# Tuning a minibinder against a CULT domain

The target was a CULT domain-containing protein from Aspidochirotida, possibly a single domain of it: MTSHAFHFIILPEHLLCRNCGHEVAKASDLISVPSHHAIYQRNETIMGVEDVLIQYFRNPAGMHFELITTSSAVVDTSSKAYPADTWFDNFTWKMVKCRRCYVHLGWCYEPGENLKAKCRDCEDTNRAITERLRFYGLILDKIIHQEYADSLVMSPKFYGG

The starting design was a minibinder of 93 residues: VKKVTIKKKYNSDAVTTDLEVPAKDFGVDDPDARYVLWVEMDTKDDKDVAAAPLDPDPVKIKDGKLTSKVYTKKLKGKDVTITVFVKEVDKDD

The two are predicted to dock like this:
């Protein structure tokens, strides 16, 4: 009876905030958004999704980030949008934060005015265009794969010295 | 979420600078609480001000102040309006 519940627990489907465990995205939301600004790129299998594009960037302050990209994320997007120093041409970026603990998790990318103007003749409003083209760059080392979280469930942590 | 607005002029080529804000300016005073800070910066001369550097770890009040790092490389000689945001992380986290 109880063994069937154990088997279902080990199937990873979510990316979680590394600091607090809040759900951030789903494996089904992973997409590839290649950027010529990436210093290097590689592919990995993440949560059973093959060929997930991971891209390495450096910001003007010299900080470096490895990003995965998703079509959707459960994050705080209330920050100001900027067009400058974007890693994805014709997209503005907003800093995104965990909704629970507010640590920085990456950026939300939305189409800038030039890109929205090019799409206007396809029956869409500016809002609809933004919603269709929006994507998220999540900082890989700020999140826990559900696979890692499941390994903690199956292998209880050592307790004591 | 609480915020304060600061006007400042930078006269250094430093890539990042520490920004200290008295905790009382946010109306917070719990020395055992942890806080997440972030900033938004505006200048009248440069609409493309880069985002503040990350401060991914919560901080505690130290010497009555909360400190955040800010990106200042493009700000030398400029009057900058800085909005500093703070949120207390739950003690039960």
């Amino acid at each position: 009876m109880t063994s069937h519940a154990f088997h279902f627990i080990i199937l990873p489907e979510h990316l979680l905030c590394r600091n607090c465990g809040h759900e951030v995205a789903k494996a089904s939301d992973l997409i590839s958004v290649p950027s010529h600004h990436a210093i290097y790129q590689r592919n990995e299998t993440i949560m059973g999704v093959e060929d997930v594009l991971i891209q390495y960037f450096r910001n003007p302050a010299g900080m470096h980030f490895e990003l995965i990209t998703t079509s959707s994320a459960v994050v705080d997007t209330s920050s100001k949008a900027y067009p400058a120093d974007t890693w994805f041409d014709n997209f503005t970026w907003k800093m995104v934060k965990c909704r629970r603990c507010y640590v920085h998790l990456g950026w939300c990318y939305e189409p800038g005015e030039n890109l929205k103007a090019k799409c206007r003749d396809c029956e869409d409003t500016n809002r609809a265009i933004t919603e269709r083209l929006r994507f998220y760059g999540l900082i890989l080392d700020k999140i826990i794969h559900q696979e890692y979280a499941d390994s903690l469930v199956m292998s209880p942590k050592f307790y004591g010295g | 979420v609480k915020k304060v607005t600061i006007k400042k002029k930078y006269n250094s080529d430093a890539v990042t600078t520490d920004l200290e804000v008295p905790a009382k300016d946010f109306g917070v005073d719990d020395p055992d609480a942890r806080y997440v800070l972030w900033v938004e910066m505006d200048t009248k001369d440069d609409k493309d001000v880069a985002a503040a550097p990350l401060d991914p770890d919560p901080v505690k009040i130290k010497d009555g102040k909360l400190t955040s790092k800010v990106y200042t490389k493009k700000l030398k000689g400029k009057d900058v309006t800085i909005t500093v945001f703070v949120k207390e992380v739950d003690k039960d986290d």

All structures and binding effects here were model predictions, and experiments might show something different.

At the site, binder strand 3 laid V36 and W38 against target Y102, with W38 also reaching target K97. In the binder loop after that strand, A51 met target W93 and L54 met target M63. Binder Y71 covered target P60 and A61, while binder D42 and K74 formed salt bridges with target K80 and D85, respectively.

## Binder loops near target D85 and C101

In the first trial, the binder change K74N was neither a gain nor a loss in predicted binding. The shorter, neutral asparagine gave up the salt bridge to target D85. Elsewhere, binder D57 paired with target K142 and binder P58 met target V103, which may have compensated. The starting design was kept.

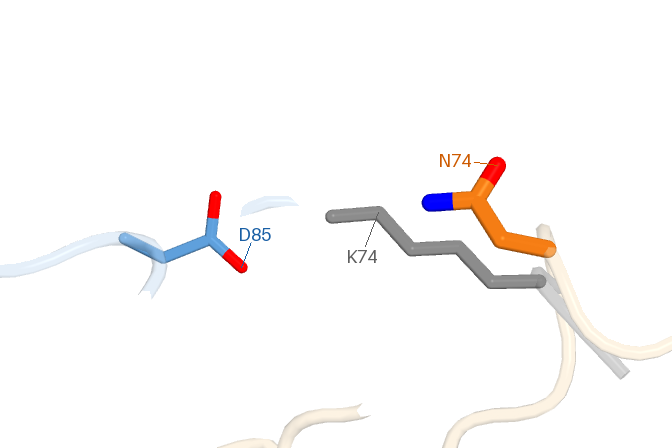
K74N near target D85, with the old side chain in gray, the new one in orange and the target in blue. In every panel, a dashed line is a polar contact in that particular model; the text goes by what most predictions agree on, which may be fewer bonds.

Next came V89I, which tended to improve modelled binding. Valine in this loop had only grazed target C101, whereas isoleucine, larger by one carbon, rested against it, probably closing a small hydrophobic gap. This variant became the best design so far.

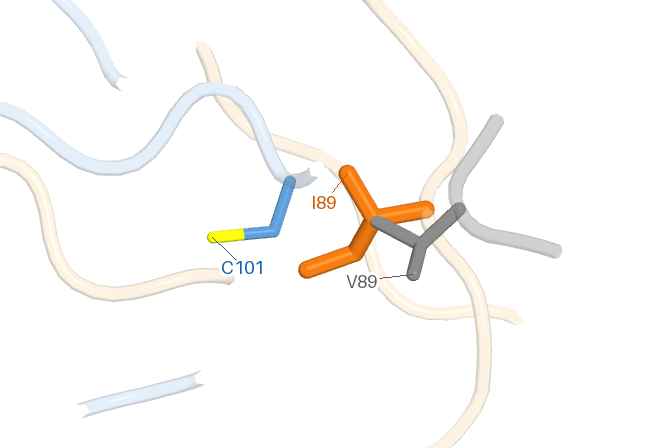
V89I beside target C101.

## Strand 3 and the loop over target Y82 and W93

A51P+P53L in the binder was expected to raise affinity for the target. A51, by then without a lasting contact, became a proline lying against target Y82. P53 had only brushed target M95, but L53 settled against target M95 and H104 and made a backbone hydrogen bond to target N59. Binder W38, A50 and A52 also gained contacts with target M95, W93 and P60, respectively. The loop apparently fitted this largely nonpolar surface better, although neither change could be credited alone. Both were carried forward.

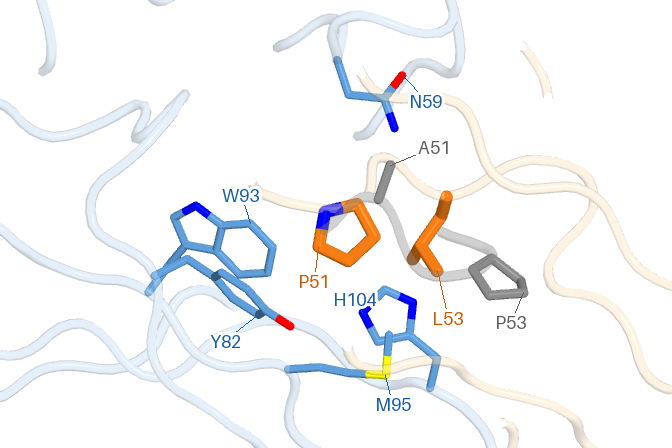
A51P+P53L with target N59, Y82, W93, M95 and H104.

In terms of predicted binding, M41E was a step backward from the best design so far. M41, on strand 3, had made backbone hydrogen bonds to target K80 and Y82, which glutamate scarcely reached. The bridge from binder D42 to target K80 disappeared, as did the contacts of binder A52 and L53 with target P60 and M95. A charged side chain may have unsettled the strand enough to break its backbone pairing. Methionine stayed.

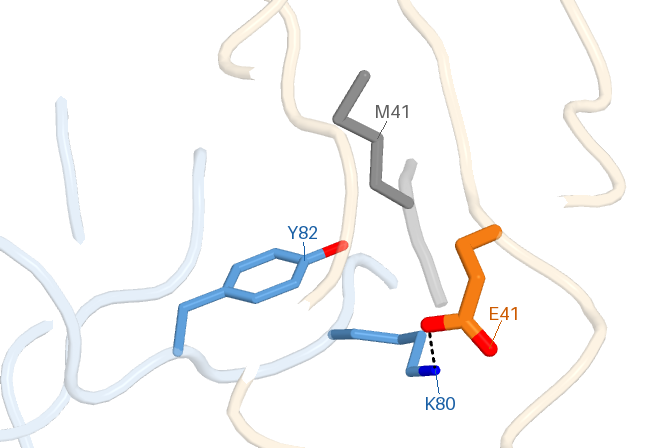
M41E next to target K80 and Y82.

The following trial made A50E+P51R, which greatly worsened computed binding. Binder A50 had rested on target Y82 and W93, and binder P51 on that same tyrosine. The variant could not be placed reliably, so its contacts were unknown. Long, charged side chains plausibly suited these rings less than compact, nonpolar ones, and the pair was dropped.

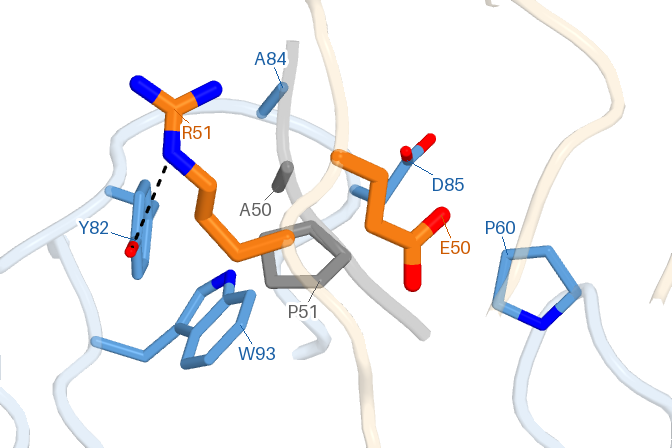
A50E+P51R among target P60, Y82, A84, D85 and W93.

M41Y was expected to increase affinity. Tyrosine kept the backbone hydrogen bond to target Y82, though not the one to target K80. Binder V15, P51 and L53 picked up contacts with target A61, W93 and F65, respectively. Meanwhile, binder W38 and A52 left target M95 and P60, and binder K73 lost a salt bridge to target D85. This mixed exchange gave no clear reason for the gain. Y41 joined the best design so far.

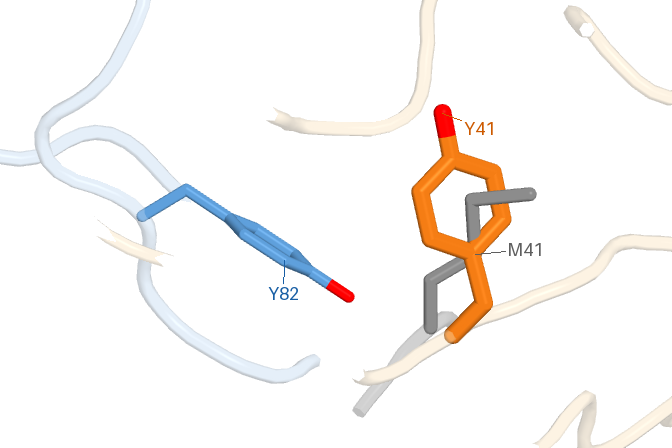
M41Y beside target Y82.

For predicted binding, V15I+Y41F+P51I was a large step backward. Binder V15 had touched target A61, Y41 had bonded to target Y82, and P51 had lain against target Y82 and W93. No dependable arrangement emerged for the variant. Even changes that added no charge could evidently be costly together, and none was kept.

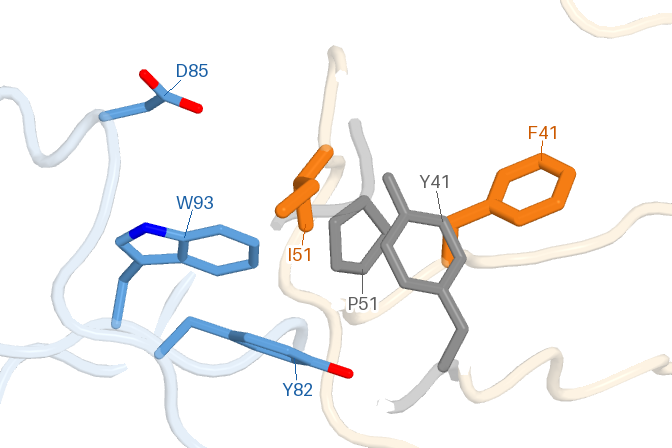
Y41F+P51I laid onto the earlier design's pose, with target Y82, D85 and W93.

## Contacts around target K80, D85 and A61

Another trial combined E40K+A50I+K74R, which sharply weakened modelled binding. Binder E40 had lain along target S79 and K80, hydrogen bonding to the latter's backbone. Binder A50 had met target Y82 and W93, and binder K74 had paired with target D85. The new placement was uncertain. A lysine facing target K80 may have been repelled, or isoleucine may have crowded the rings. The set was discarded.

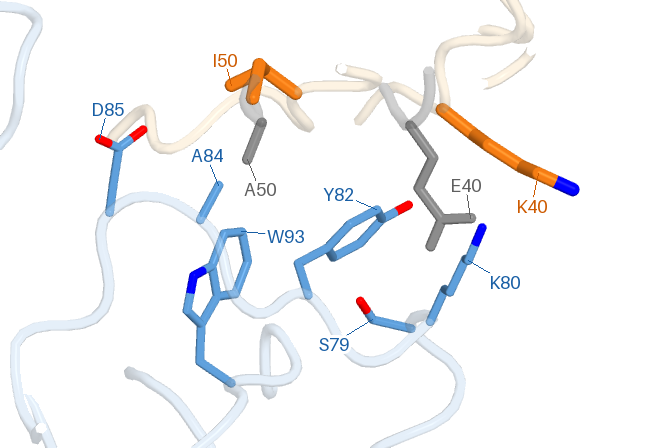
E40K+A50I with target S79, K80, Y82, A84, D85 and W93.

D48L+Y71L+K87S in the binder was expected to lower affinity greatly. D48 had only skimmed target A84, but Y71 on strand 4 had covered target P60 and A61, and K87 on strand 5 had leaned on target Y102. Shrinking those strand residues could have removed useful packing, though no trustworthy complex was available to show it. The changes were left behind.

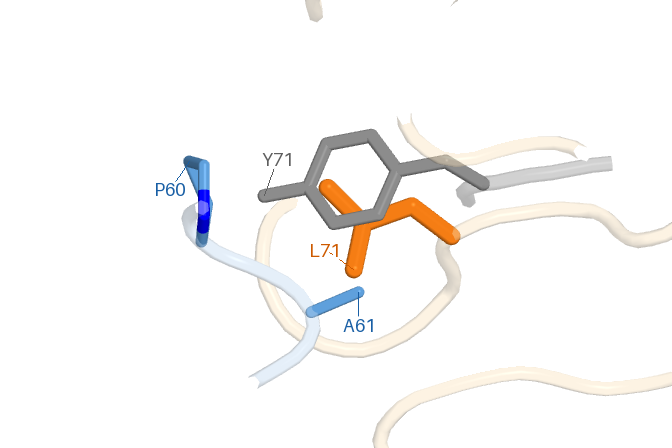
Y71L beside target P60 and A61.

In computed binding, E40A+Y41N+D46F fell far below the best design so far. The changes removed the acidic groups with which binder E40 and D46 had engaged target K80, by a hydrogen bond and a salt bridge, and replaced the binder tyrosine bonded to target Y82. Losing the hold on this target segment was a plausible cause, but the variant's position was unresolved. It was set aside.

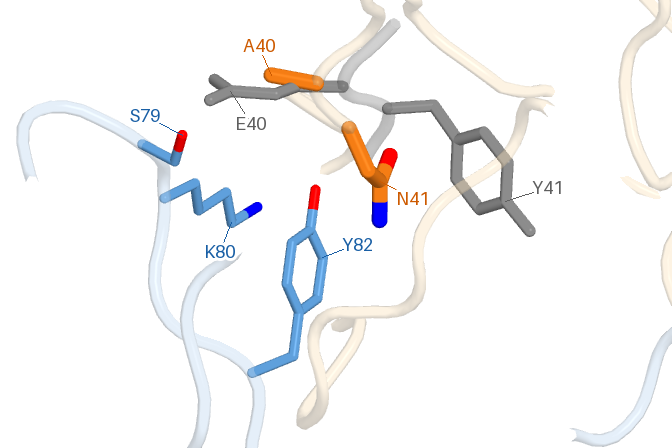
E40A+Y41N superimposed on the earlier design's pose, with target S79, K80 and Y82.

Then came V15Y+K47M+K74E, which made predicted binding much worse. Binder V15 had sat against target A61, K47 had lightly brushed target P83 and A84, and K74 had bridged to target D85. No convincing placement was found, and the variant was dropped. Since K74N had been tolerated earlier, losing the bridge seemed an insufficient explanation. Repulsion from target D85 or the bulk of binder Y15 may have mattered more.

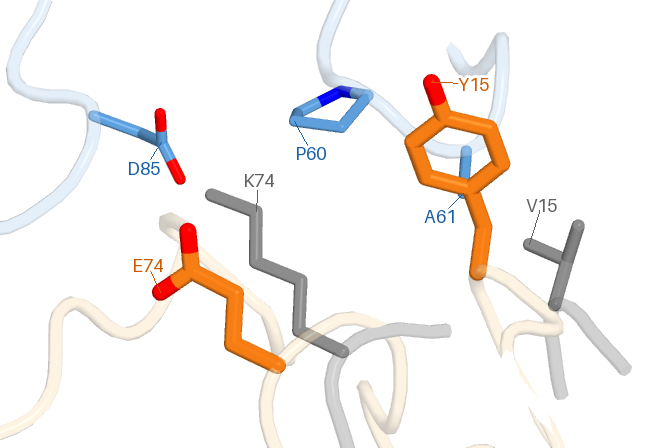
V15Y+K74E with target P60, A61 and D85.

## The aromatic surfaces at target W93, W107 and Y102

A52P+L53P+Y71F was expected to reduce affinity substantially. Binder P52 sat closer to target N59 and P60 than alanine had, and binder F71 preserved the tyrosine's contacts. Binder L53, however, had reached target F65, M95, H104 and W107, whereas proline met only target W93 and W107, while keeping the backbone bond to target N59. Binder P51 also left target W93. Losing the leucine's reach was the likeliest cause, although this trial did not isolate it. Nothing was carried forward.

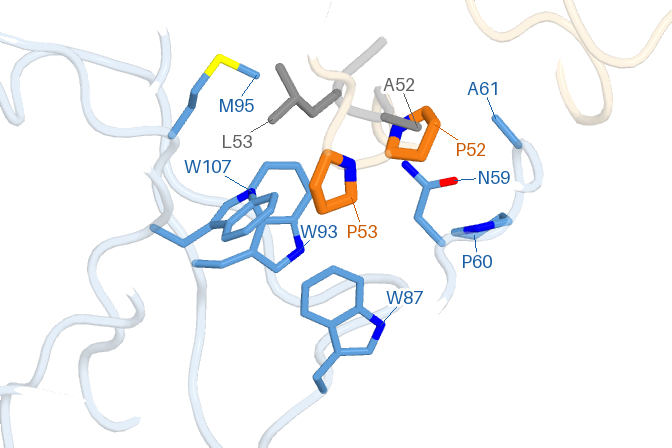
A52P+L53P among target N59, P60, A61, W87, W93, M95 and W107.

In terms of modelled binding, K87L was about level with the best design so far. Leucine leaned on target Y102 as lysine had, suggesting that the contact relied more on a hydrocarbon chain than on charge. Binder W38 lost its own contact with that ring, and K87 was retained.

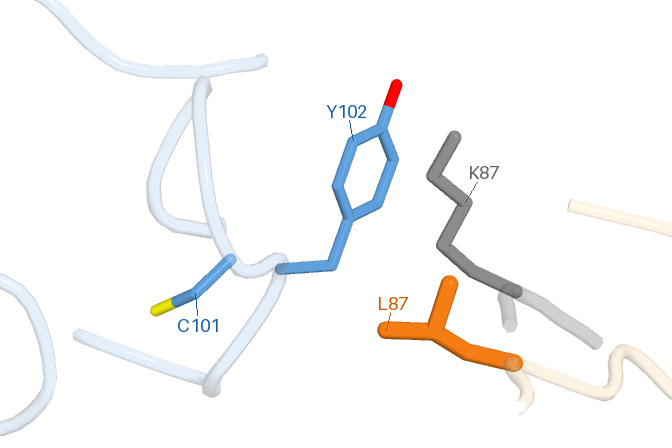
K87L near target C101 and Y102.

The next trial made A50Y, which worsened predicted binding by a wide margin. Tyrosine kept alanine's contacts with target Y82 and W93, extended to target A84 and D85, and hydrogen bonded to the latter. Yet binder P51 lost its contact with target W93. The large ring may have disturbed the seating of the loop, at a cost that added contacts could not repay. Alanine stayed.

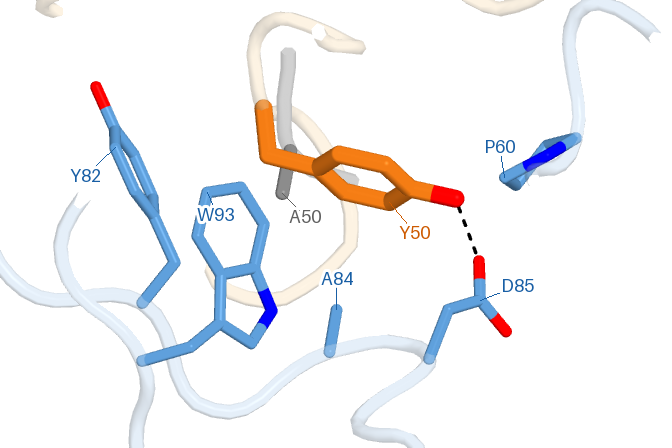
A50Y with target P60, Y82, A84, D85 and W93.

P51I on its own was expected to lower affinity sharply. Isoleucine still touched target W93 but no longer target Y82, and the binder shifted. Binder A50 also left target Y82, while binder L53 left target F65 and M95. Proline's compact, rigid ring probably helped position its neighbours in a way that a branched side chain could not. It was retained.

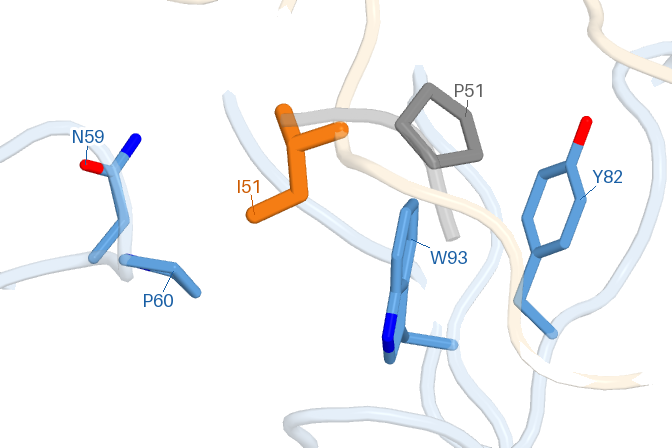
P51I among target N59, P60, Y82 and W93.

For computed binding, E40A+L53N+K87R was a major setback. Alanine could not reproduce the hydrogen bond from binder E40 to target K80, asparagine put a polar group where L53 had met target F65, M95, H104 and W107, and arginine replaced the lysine on target Y102. The complex was too uncertain to show which mattered most, and all were discarded.

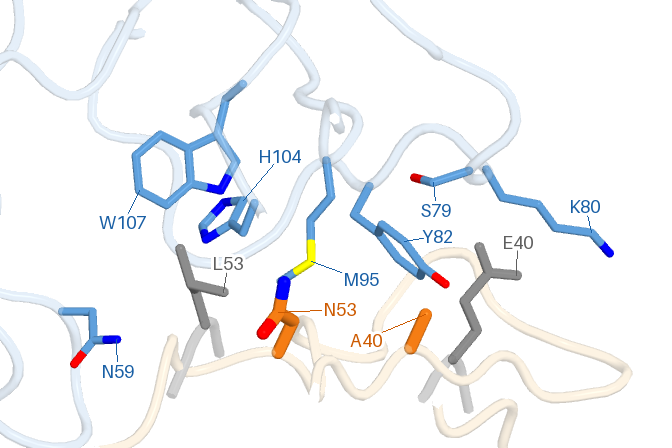
E40A+L53N with target N59, S79, K80, Y82, M95, H104 and W107.

After that came L53K, which severely weakened modelled binding. Lysine preserved the backbone hydrogen bond to target N59 but lost the leucine's packing against target F65, M95, H104 and W107. This isolated change suggested that the backbone bond was not enough, and that the largely hydrophobic patch accommodated a charge poorly. Leucine stayed.

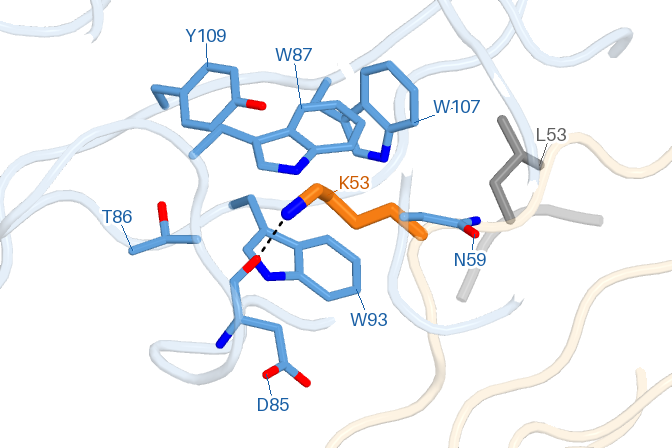
L53K with target N59, D85, T86, W87, W93, W107 and Y109.

## Acidic binder residues near target K80 and K142

D18P+E40D+D55E in the binder was expected to raise affinity for the target. Position 18, on strand 2, had no persistent target contact before or after. The shorter D40 stayed against target K80 but left target S79, and its hydrogen bond moved from the target K80 backbone to target Y82. Binder D55 had bridged to target K142, whereas E55 merely grazed target H104. Binder R34 also gained a hydrogen bond to target N19. The new hydrogen bonds may have helped, but the changes were not tested separately. All were kept.

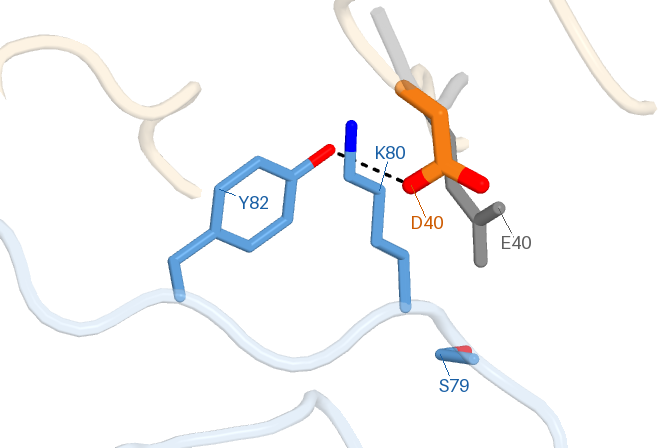
E40D beside target S79, K80 and Y82.

## The whole interface

The best design overall carried D18P+E40D+M41Y+A51P+P53L+D55E+V89I and was predicted to bind far better than the start, with a confidently modelled interface.

Its sequence was: VKKVTIKKKYNSDAVTTPLEVPAKDFGVDDPDARYVLWVDYDTKDDKDVAPALLEPDPVKIKDGKLTSKVYTKKLKGKDVTITVFVKEIDKDD

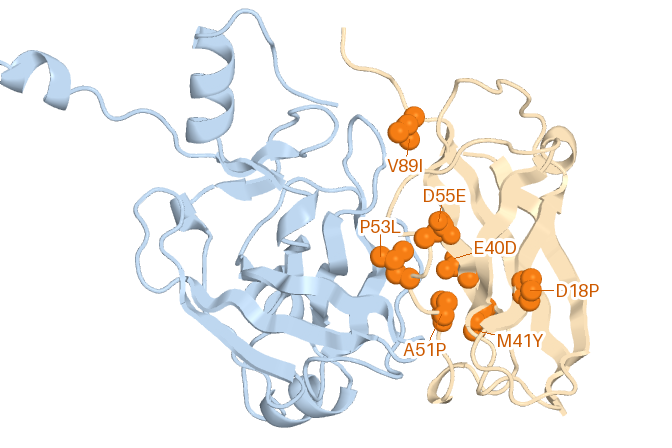
The whole final complex, with the target in pale blue, the binder in pale orange and the side chains that differ from the start as orange spheres.

Above all, the predictions favored a closely fitted, nonpolar binder loop: a small alanine at 50 and a proline at 51 against target Y82 and W93, and a leucine at 53 reaching target F65, M95, H104 and W107. On strand 3, they favored tyrosine at 41, whose backbone bonded to target K80 and Y82 in the final complex. Every improved design also kept an acidic residue at 40, though that position was never changed alone.

Around this core, binder V36, W38 and K87 covered target Y102, binder V15 and Y71 met target A61, and isoleucine at 89 was preferred to valine. The charges of binder K74 and K87 each appeared dispensable.

The clearest things to avoid were a bulky ring at 50, isoleucine at 51, a positive charge at 53 and a negative charge at 41, each of which lowered predicted affinity on its own.